Antibody mutations against a glyoxalase-like domain-containing protein

The target, a glyoxalase-like domain-containing protein from Micromonosporaceae: MSERFVIHLPVVANDLLSAQRLARVVAHWTHVLPQTEPGGATVSREDDQNVRHWVFCDRIMDGGRRCLLRPDHDGACSRRPGRR

The starting antibody Fv: VH: EVQLVESGGGLVQPGGSLRLSCAASGFTISNYKMNWVRQAPGKGLEWVGEIDLFVGGGTTHYAESVKGRFTISRDDSKNSLYLQMNSLKTEDTAVYYCARNGFINTRRIILNTGMDPWGQGTTVTVSS VL: DIVMTQTPLSLSVTPGQPASISCKSSQSLVYSEGNTYLNWVLQKPGQSPQRLIYEASKRDSGVPDRFSGSGSGTDFTLKISRVEAEDVGVYYCMQFRKRSTFGQGTKLEIK

Computed backbone of the complex, before any changes:
Amino acid sequence: MSERFVIHLPVVANDLLSAQRLARVVAHWTHVLPQTEPGGATVSREDDQNVRHWVFCDRIMDGGRRCLLRPDHDGACSRRPGRR
Amino acid sequence: EVQLVESGGGLVQPGGSLRLSCAASGFTISNYKMNWVRQAPGKGLEWVGEIDLFVGGGTTHYAESVKGRFTISRDDSKNSLYLQMNSLKTEDTAVYYCARNGFINTRRIILNTGMDPWGQGTTVTVSS
Amino acid sequence: DIVMTQTPLSLSVTPGQPASISCKSSQSLVYSEGNTYLNWVLQKPGQSPQRLIYEASKRDSGVPDRFSGSGSGTDFTLKISRVEAEDVGVYYCMQFRKRSTFGQGTKLEIK
């Protein structure tokens, strides 16, 4: 039986939006690793753990993987954010 | 249906030990922050401690009155929460409840909404 | 720790009449993003506690609309517009902005 783990990455940023942008960068570096699900990433203020902020769309695509587009995106879900 | 059922309460002498269990059904216990809360006879509710959900690192926190004597753990294979109580004192006499923190998931946030539901409680009596 | 102070500690009400319970916190329960970390919990006689109101003002599923919660920052109120026999029990406010703490409880009885 495989075990589930979470990696916690402390960051320093100017504001919440900047922290979410950094999380997107980290997720794009790691999304090719089959052991990870970066579409499930959230950001929390260090001093308020009662609120977790989604980094990506919270929808699950066919095949069980999460969408890597921003919250409130238009159109179909995708794992190739920002490509064109 | 979501349910919590505590067990393991009983009579124990001061200085003794006891382990309480809380069996969860209808949800996966590691996906939620879980709490122990106690109520001494004729008294109000007192938070004992918590264990955070899996994605929050599973960290524990305790009320100062029990820190160092009580340990909270969970066993995902049994979908159960535990309270190990050591060095028991007469003031630990109470009904012990387990309680789950609920949450609301929106497109933007996941928000903790506090304790719901609560179990039925199990009684611990510490007496010589 | 955040101290929660309830008043009154006991309330005796004629059926059909309103009731009001006050809860004050030693620190603001409104924090980042505007969320309020305050719940009202009811413990009916012989029963375990149950959540009644969350986020200061939002009724849980199945809670009659005669229950309403209000308040800001540190001052909170639970009102029952028309008390019924089934409403007897002990009402607690509780916060979870930091380590959870409870008010002393308000025992509601029917005259």
């Amino acid at each position: 039986m495989s075990e589930r783990f979470v990696i916690h990455l402390p960051v320093v940023a100017n504001d919440l939006l900047s922290a979410q942008r950094l999380a997107r960068v980290v997720a794009h570096w790691t999304h090719v690793l089959p052991q990870t699900e970066p579409g499930g990433a959230t950001v929390s203020r260090e001093d308020d753990q009662n609120v977790r902020h989604w980094v990506f769309c919270d929808r699950i695509m066919d095949g069980g993987r999460r969408c890597l587009l921003r919250p409130d995106h238009d159109g179909a879900c995708s794992r190739r954010p920002g490509r064109r | 249906e979501v349910q919590l059922v505590e067990s393991g309460g009983g009579l124990v002498q001061p200085g003794g030990s006891l382990r309480l269990s809380c069996a969860a059904s209808g949800f996966t216990i590691s996906n939620y922050k879980m709490n122990w809360v106690r109520q001494a006879p004729g008294k109000g509710l007192e938070w004992v401690g918590e264990i955070d959900l899996f994605v929050g690192g599973g960290t524990t926190h305790y009320a100062e009155s029990v820190k160092g004597r009580f340990t909270i753990s969970r066993d995902d294979s049994k979908n159960s929460l535990y309270l190990q109580m050591n060095s028991l004192k007469t003031e630990d006499t109470a009904v012990y409840y387990c309680a789950r923190n609920g949450f609301i998931n929106t497109r933007r946030i996941i928000l903790n909404t506090g304790m719901d539901p609560w179990g039925q409680g199990t009684t611990v009596t510490v007496s010589s | 720790d955040i101290v929660m102070t309830q008043t009154p500690l006991s309330l005796s009400v004629t059926p059909g009449q309103p009731a009001s319970i006050s809860c004050k916190s030693s620190q603001s329960l409104v924090y980042s993003e505007g969320n309020t970390y305050l719940n009202w919990v009811l413990q009916k006689p012989g029963q375990s506690p149950q959540r009644l109101i969350y986020e200061a003002s939002k009724r849980d599923s199945g809670v009659p609309d005669r229950f309403s919660g209000s308040g800001s920052g540190t001052d909170f109120t639970l009102k029952i517009s028309r008390v019924e026999a089934e409403d007897v029990g002990v009402y607690y406010c509780m916060q979870f902005r930091k380590r959870s703490t409870f008010g002393q409880g308000t025992k509601l009885e029917i005259k």

Numbering is sequential along each chain. Antibody residues are marked heavy or light, and all others are the target's. The site centres on the target strand from V51 to W54, which heavy CDR-H3 joins through backbone hydrogen bonds while also reaching D72. Light CDR-L1 meets the loop residues R45, D47, D48 and N50, and heavy CDR-H2 rests against R4, F5 and V6. All structures and binding verdicts here come from computation, not experiment. Each design is compared with the template, the best design so far.

Problem: What do heavy R108→Y and light N35→Y do to the starting antibody?

Solution: The pair is expected to enhance affinity and enters the template. Heavy Y108 keeps the backbone hydrogen bond to W54 and trades a salt bridge with D72 for packing on P71 and D72. Light Y35 lies against V51, which the asparagine only grazed. Both rings plausibly cover more surface, though neither is tested alone.

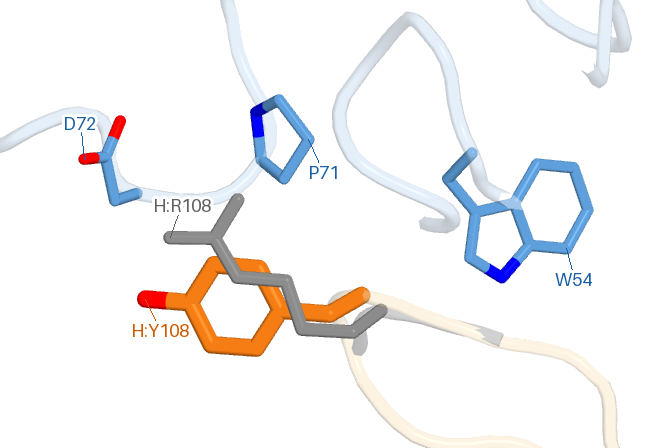
Heavy R108→Y beside W54, P71 and D72, with the old side chain gray, the new one orange and target residues blue. Here and below, any dashes link polar atoms that lie close in one sampled model; the description keeps to bonds found in a majority of the models.

Problem: How does the template respond to heavy T106→G and heavy I109→A?

Solution: This design underperforms badly in silico and cannot be placed reliably on the target. In the template, heavy T106 bonds to W54 through its backbone, and heavy I109 covers V51 and H53. Glycine may loosen the loop while alanine strips away packing.

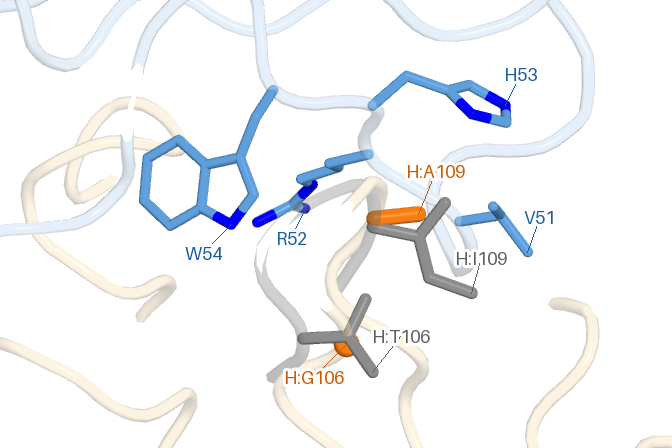
Heavy I109→A and T106→G along the target strand from V51 to W54.

Problem: What follows from heavy F54→I with light Y37→F?

Solution: The result is expected to be a weaker binder. Heavy I54 gives up the ring's contacts with R4, F5 and V6. Light F37 touches N50 and V51 but has no hydroxyl to bond to D48. Either loss could be responsible.

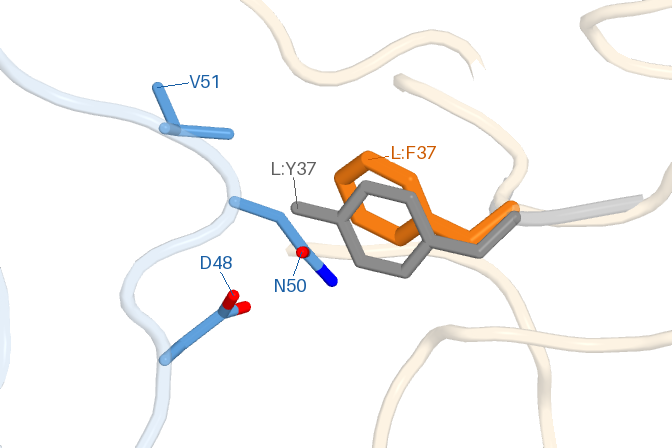
Light Y37→F with target D48, N50 and V51.

Problem: How do heavy G56→T and heavy I109→D fare?

Solution: Together they are predicted to be deleterious. Heavy T56 gains contact with R52, and heavy D109 stays on V51 while exchanging packing on H53 for a hydrogen bond. However, light E33 loses its own bond to H53, and heavy Y108 leaves D72. The two acids may compete for the histidine.

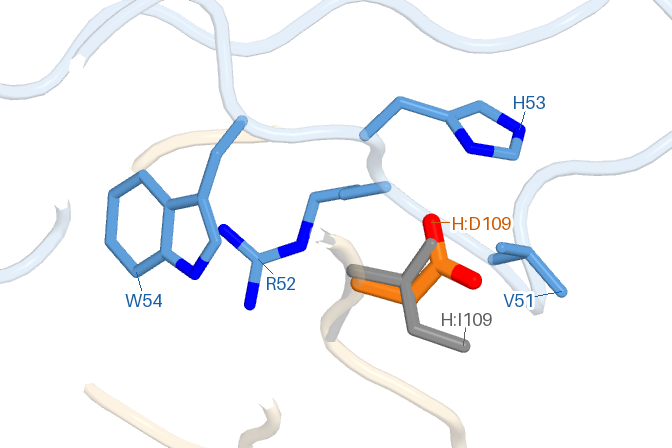
Heavy I109→D facing target V51, R52, H53 and W54.

Problem: What is the effect of heavy R107→P and light Y31→N?

Solution: The design outperforms the template in silico and replaces it. Heavy R107 only skims the target, whereas proline settles against D72 and may stiffen the loop; its neighbour, heavy Y108, gains a hydrogen bond to D72. Light N31 bonds to D48 where the tyrosine bonded to D47, and light S32 picks up a bond to R45.

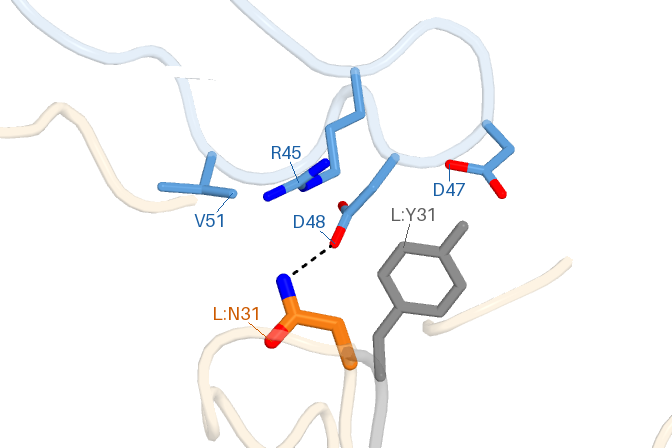
Light Y31→N near target R45, D47 and D48.

Problem: What happens with light S32→D and light Y37→T?

Solution: They are expected to reduce affinity sharply, and no dependable binding pose emerges. In the template, light S32 bonds to R45, while light Y37 bonds to D48 and rests on N50. Threonine is probably too short to do the same, and the new aspartate may be repelled by D47 and D48.

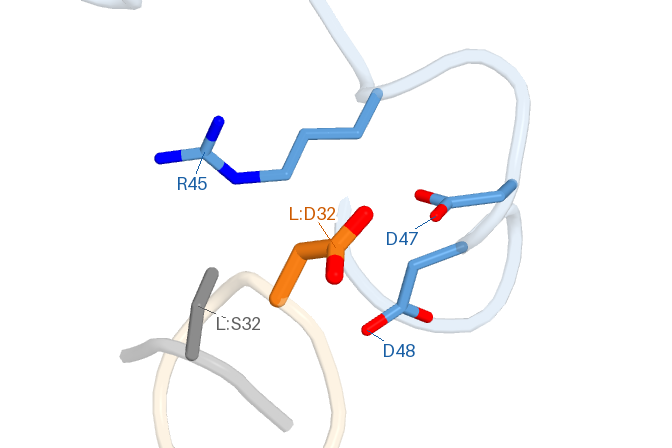
Light S32→D laid onto the template's pose, beside target R45, D47 and D48.

Problem: What do two serines, heavy Y108→S and heavy I110→S, bring?

Solution: The design is expected to be a much weaker binder. Both backbone bonds to the strand survive, and heavy S110 still touches R52 and W54. Heavy S108, though, loses P71 and D72, and heavy N105 no longer bonds to W54. Backbone pairing seems to need support from larger side chains.

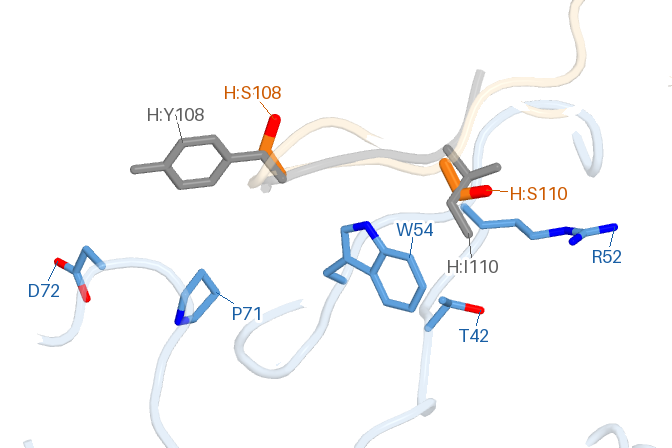
Heavy I110→S and Y108→S with target R52, W54, P71 and D72.

Problem: How do heavy I109→L and light E33→D compare with the template?

Solution: The pair is predicted to be strongly deleterious, leaving the binding pose uncertain. The template's light E33 forms a salt bridge with R45 and a hydrogen bond to H53, and an acid one carbon shorter may not reach both. Leucine's different branching could also fit V51 and H53 less well.

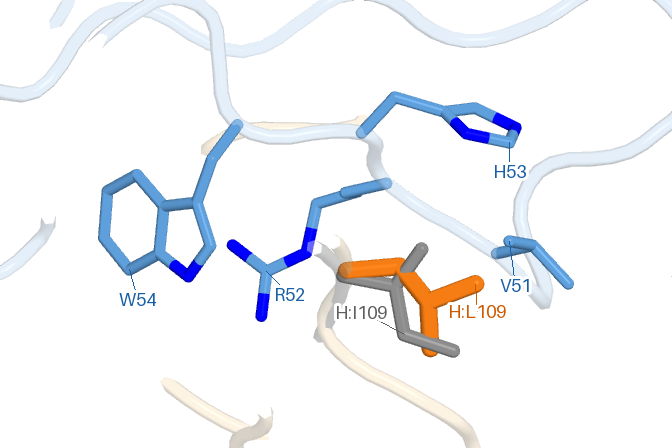
Heavy I109→L beside the target strand from V51 to W54.

Problem: What comes of heavy N105→Y with heavy L111→Q?

Solution: The design underperforms in silico by a wide margin. Heavy N105 hydrogen bonds to W54 and D58, but tyrosine finds no lasting contact there. Polar heavy Q111 only brushes V51, against which the leucine packed, and heavy Y108 lets go of D72.

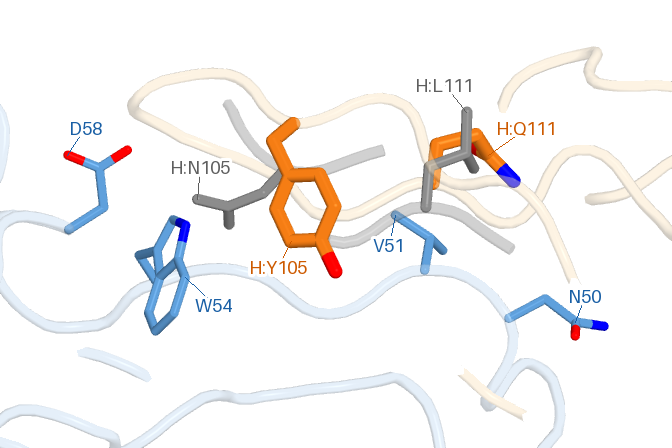
Heavy L111→Q and N105→Y with target N50, V51, W54 and D58.

Problem: What if heavy N105→Y is paired with light E33→T?

Solution: This combination is expected to reduce affinity greatly. No trustworthy complex is modelled, so the explanation rests on the template. Threonine cannot form the salt bridge to R45, and tyrosine probably forfeits the bonds to W54 and D58 again.

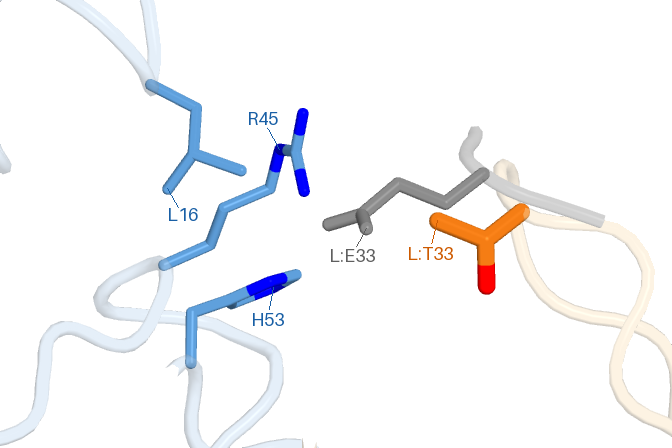
Light E33→T with target L16, R45 and H53.

Problem: Where do heavy F54→Y and heavy N105→L lead?

Solution: They give what is expected to be a weaker binder. The ring at heavy 54 shifts its contact from H8 to V6. Heavy L105 still lies against W54, but its side chain cannot hydrogen bond to W54 or D58, and heavy Y108 loses its bond to D72. The missing polar contacts are a likely cause.

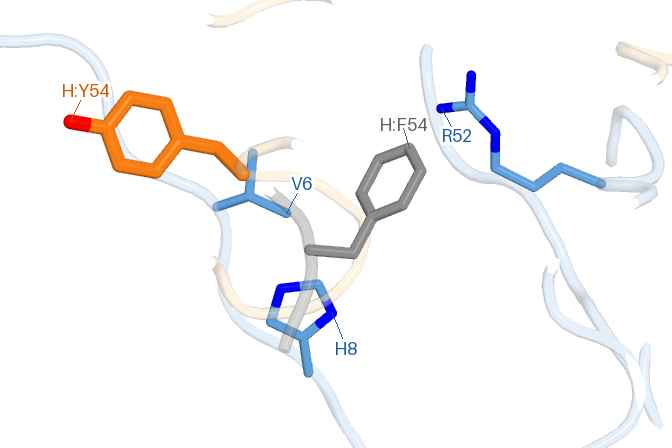
Heavy F54→Y near target V6, H8 and R52.

Problem: How does a design with heavy L53→D and heavy I109→R rank?

Solution: The mutations are predicted to be beneficial, and this becomes the template. Heavy D53 makes a salt bridge with R52, where leucine had no stable contact. Heavy R109 preserves the packing on V51 and H53, presumably through its long aliphatic stem. Heavy F54 also regains R4 and F5, and heavy V55 meets R52. The salt bridge is an appealing explanation, but its share is not isolated.

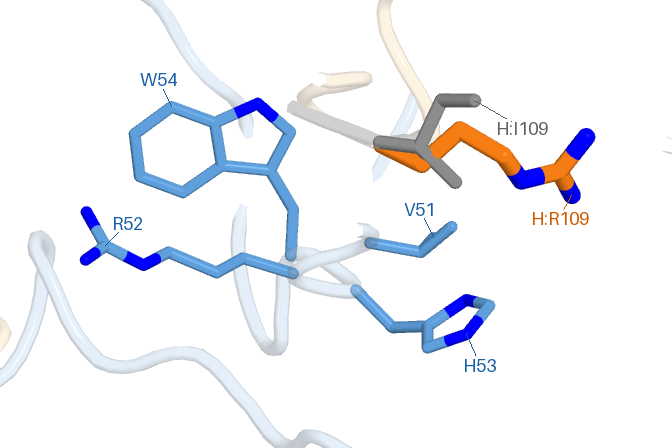
Heavy I109→R against target V51, R52, H53 and W54.

Problem: What results from heavy D53→S and heavy L111→F?

Solution: In silico, the design underperforms severely. Serine drops the salt bridge to R52, and heavy V55 slips off that residue too. Heavy F111 makes fuller contact with V51 than leucine does in this template, apparently too little to compensate.

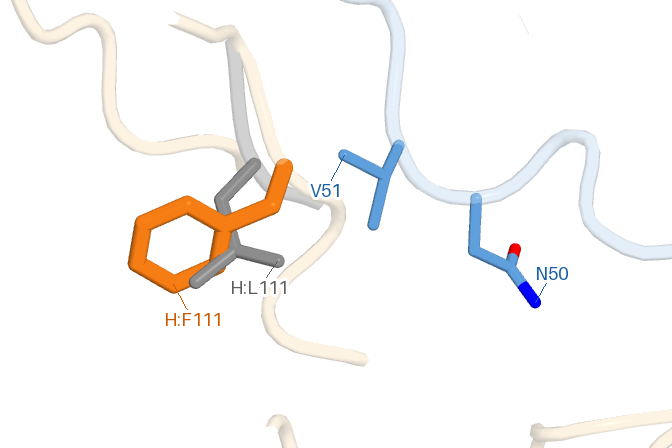
Heavy L111→F next to target N50 and V51.

Problem: How do heavy Y108→K and light E33→G affect the design?

Solution: A much weaker binder is expected, with no reliable pose to inspect. Lysine might pair with D72 but lacks the ring that covers P71 and D72. Glycine removes the side chain that links R45 and H53.

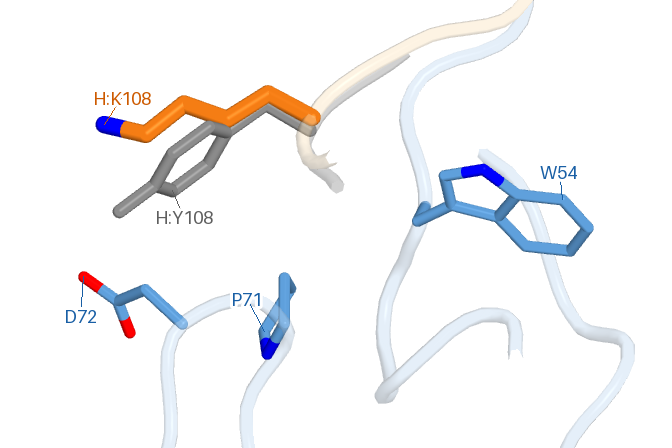
Heavy Y108→K with target W54, P71 and D72.

Problem: What is predicted for heavy V55→G with heavy R109→A?

Solution: The pair is predicted to be highly deleterious. Heavy G55 loses valine's packing on R52 and its backbone bond to H8, while heavy A109 scarcely reaches V51 and H53. Heavy P107 and Y108 also part from D72, suggesting that the effect spreads along the loop.

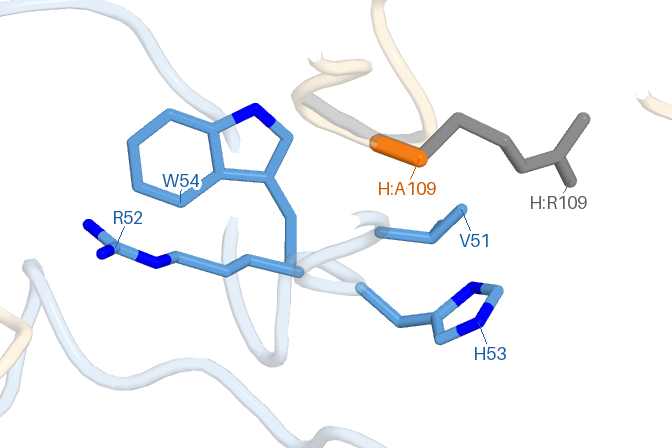
Heavy R109→A over the target strand from V51 to W54.

Problem: What do heavy V55→T and heavy P107→R change?

Solution: They are expected to reduce affinity. Heavy T55 keeps contact with R52 but not the backbone bond to H8, and heavy R107 lies on P71 instead of D72. Hydrogen bonds from heavy N105 to D58 and heavy Y108 to D72 disappear, consistent with proline holding the loop in shape.

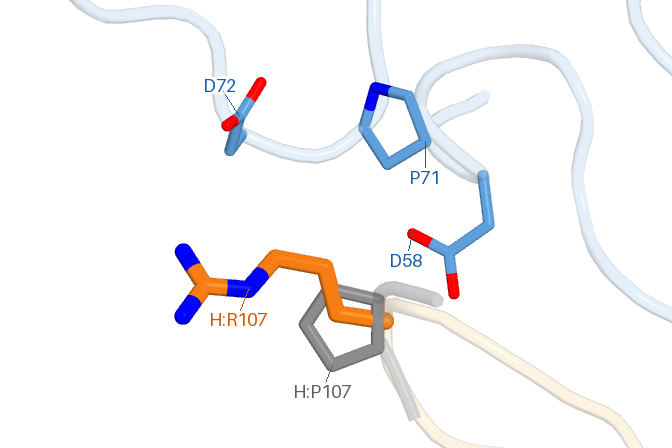
Heavy P107→R near target D58, P71 and D72.

The best design overall carries heavy L53→D, R107→P, R108→Y and I109→R, with light Y31→N and N35→Y, and far outperforms the start in silico. Its sequence is: VH: EVQLVESGGGLVQPGGSLRLSCAASGFTISNYKMNWVRQAPGKGLEWVGEIDDFVGGGTTHYAESVKGRFTISRDDSKNSLYLQMNSLKTEDTAVYYCARNGFINTPYRILNTGMDPWGQGTTVTVSS VL: DIVMTQTPLSLSVTPGQPASISCKSSQSLVNSEGYTYLNWVLQKPGQSPQRLIYEASKRDSGVPDRFSGSGSGTDFTLKISRVEAEDVGVYYCMQFRKRSTFGQGTKLEIK

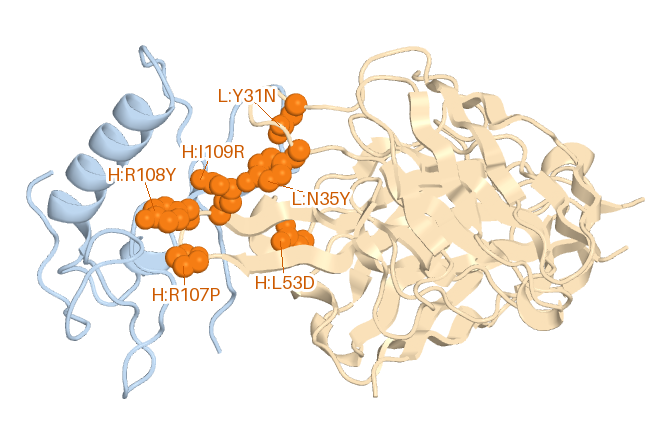
The final complex, with the target pale blue, the antibody pale orange and side chains that differ from the start as orange spheres.

The predictions favor a heavy CDR-H3 that pairs its backbone with target W54, R52 and N50 through heavy Y108, I110 and N112. Around that core, they prefer a small polar asparagine at heavy 105 for W54 and D58, proline and tyrosine at heavy 107 and 108 for the P71–D72 loop, and arginine or isoleucine at heavy 109 over V51 and H53. On one flank, they favor an acid at heavy 53 facing R52, followed by hydrophobic heavy F54 and V55. On the other, they favor light E33 spanning R45 and H53, with hydrogen bond donors at light 31 and 37 for D48.

Because mutations come in pairs, each preference is an inference. On that basis, the predictions argue against tiny side chains along the strand, a shorter residue at light 33, a bulky or nonpolar one at heavy 105, and replacing the tyrosine at light 37.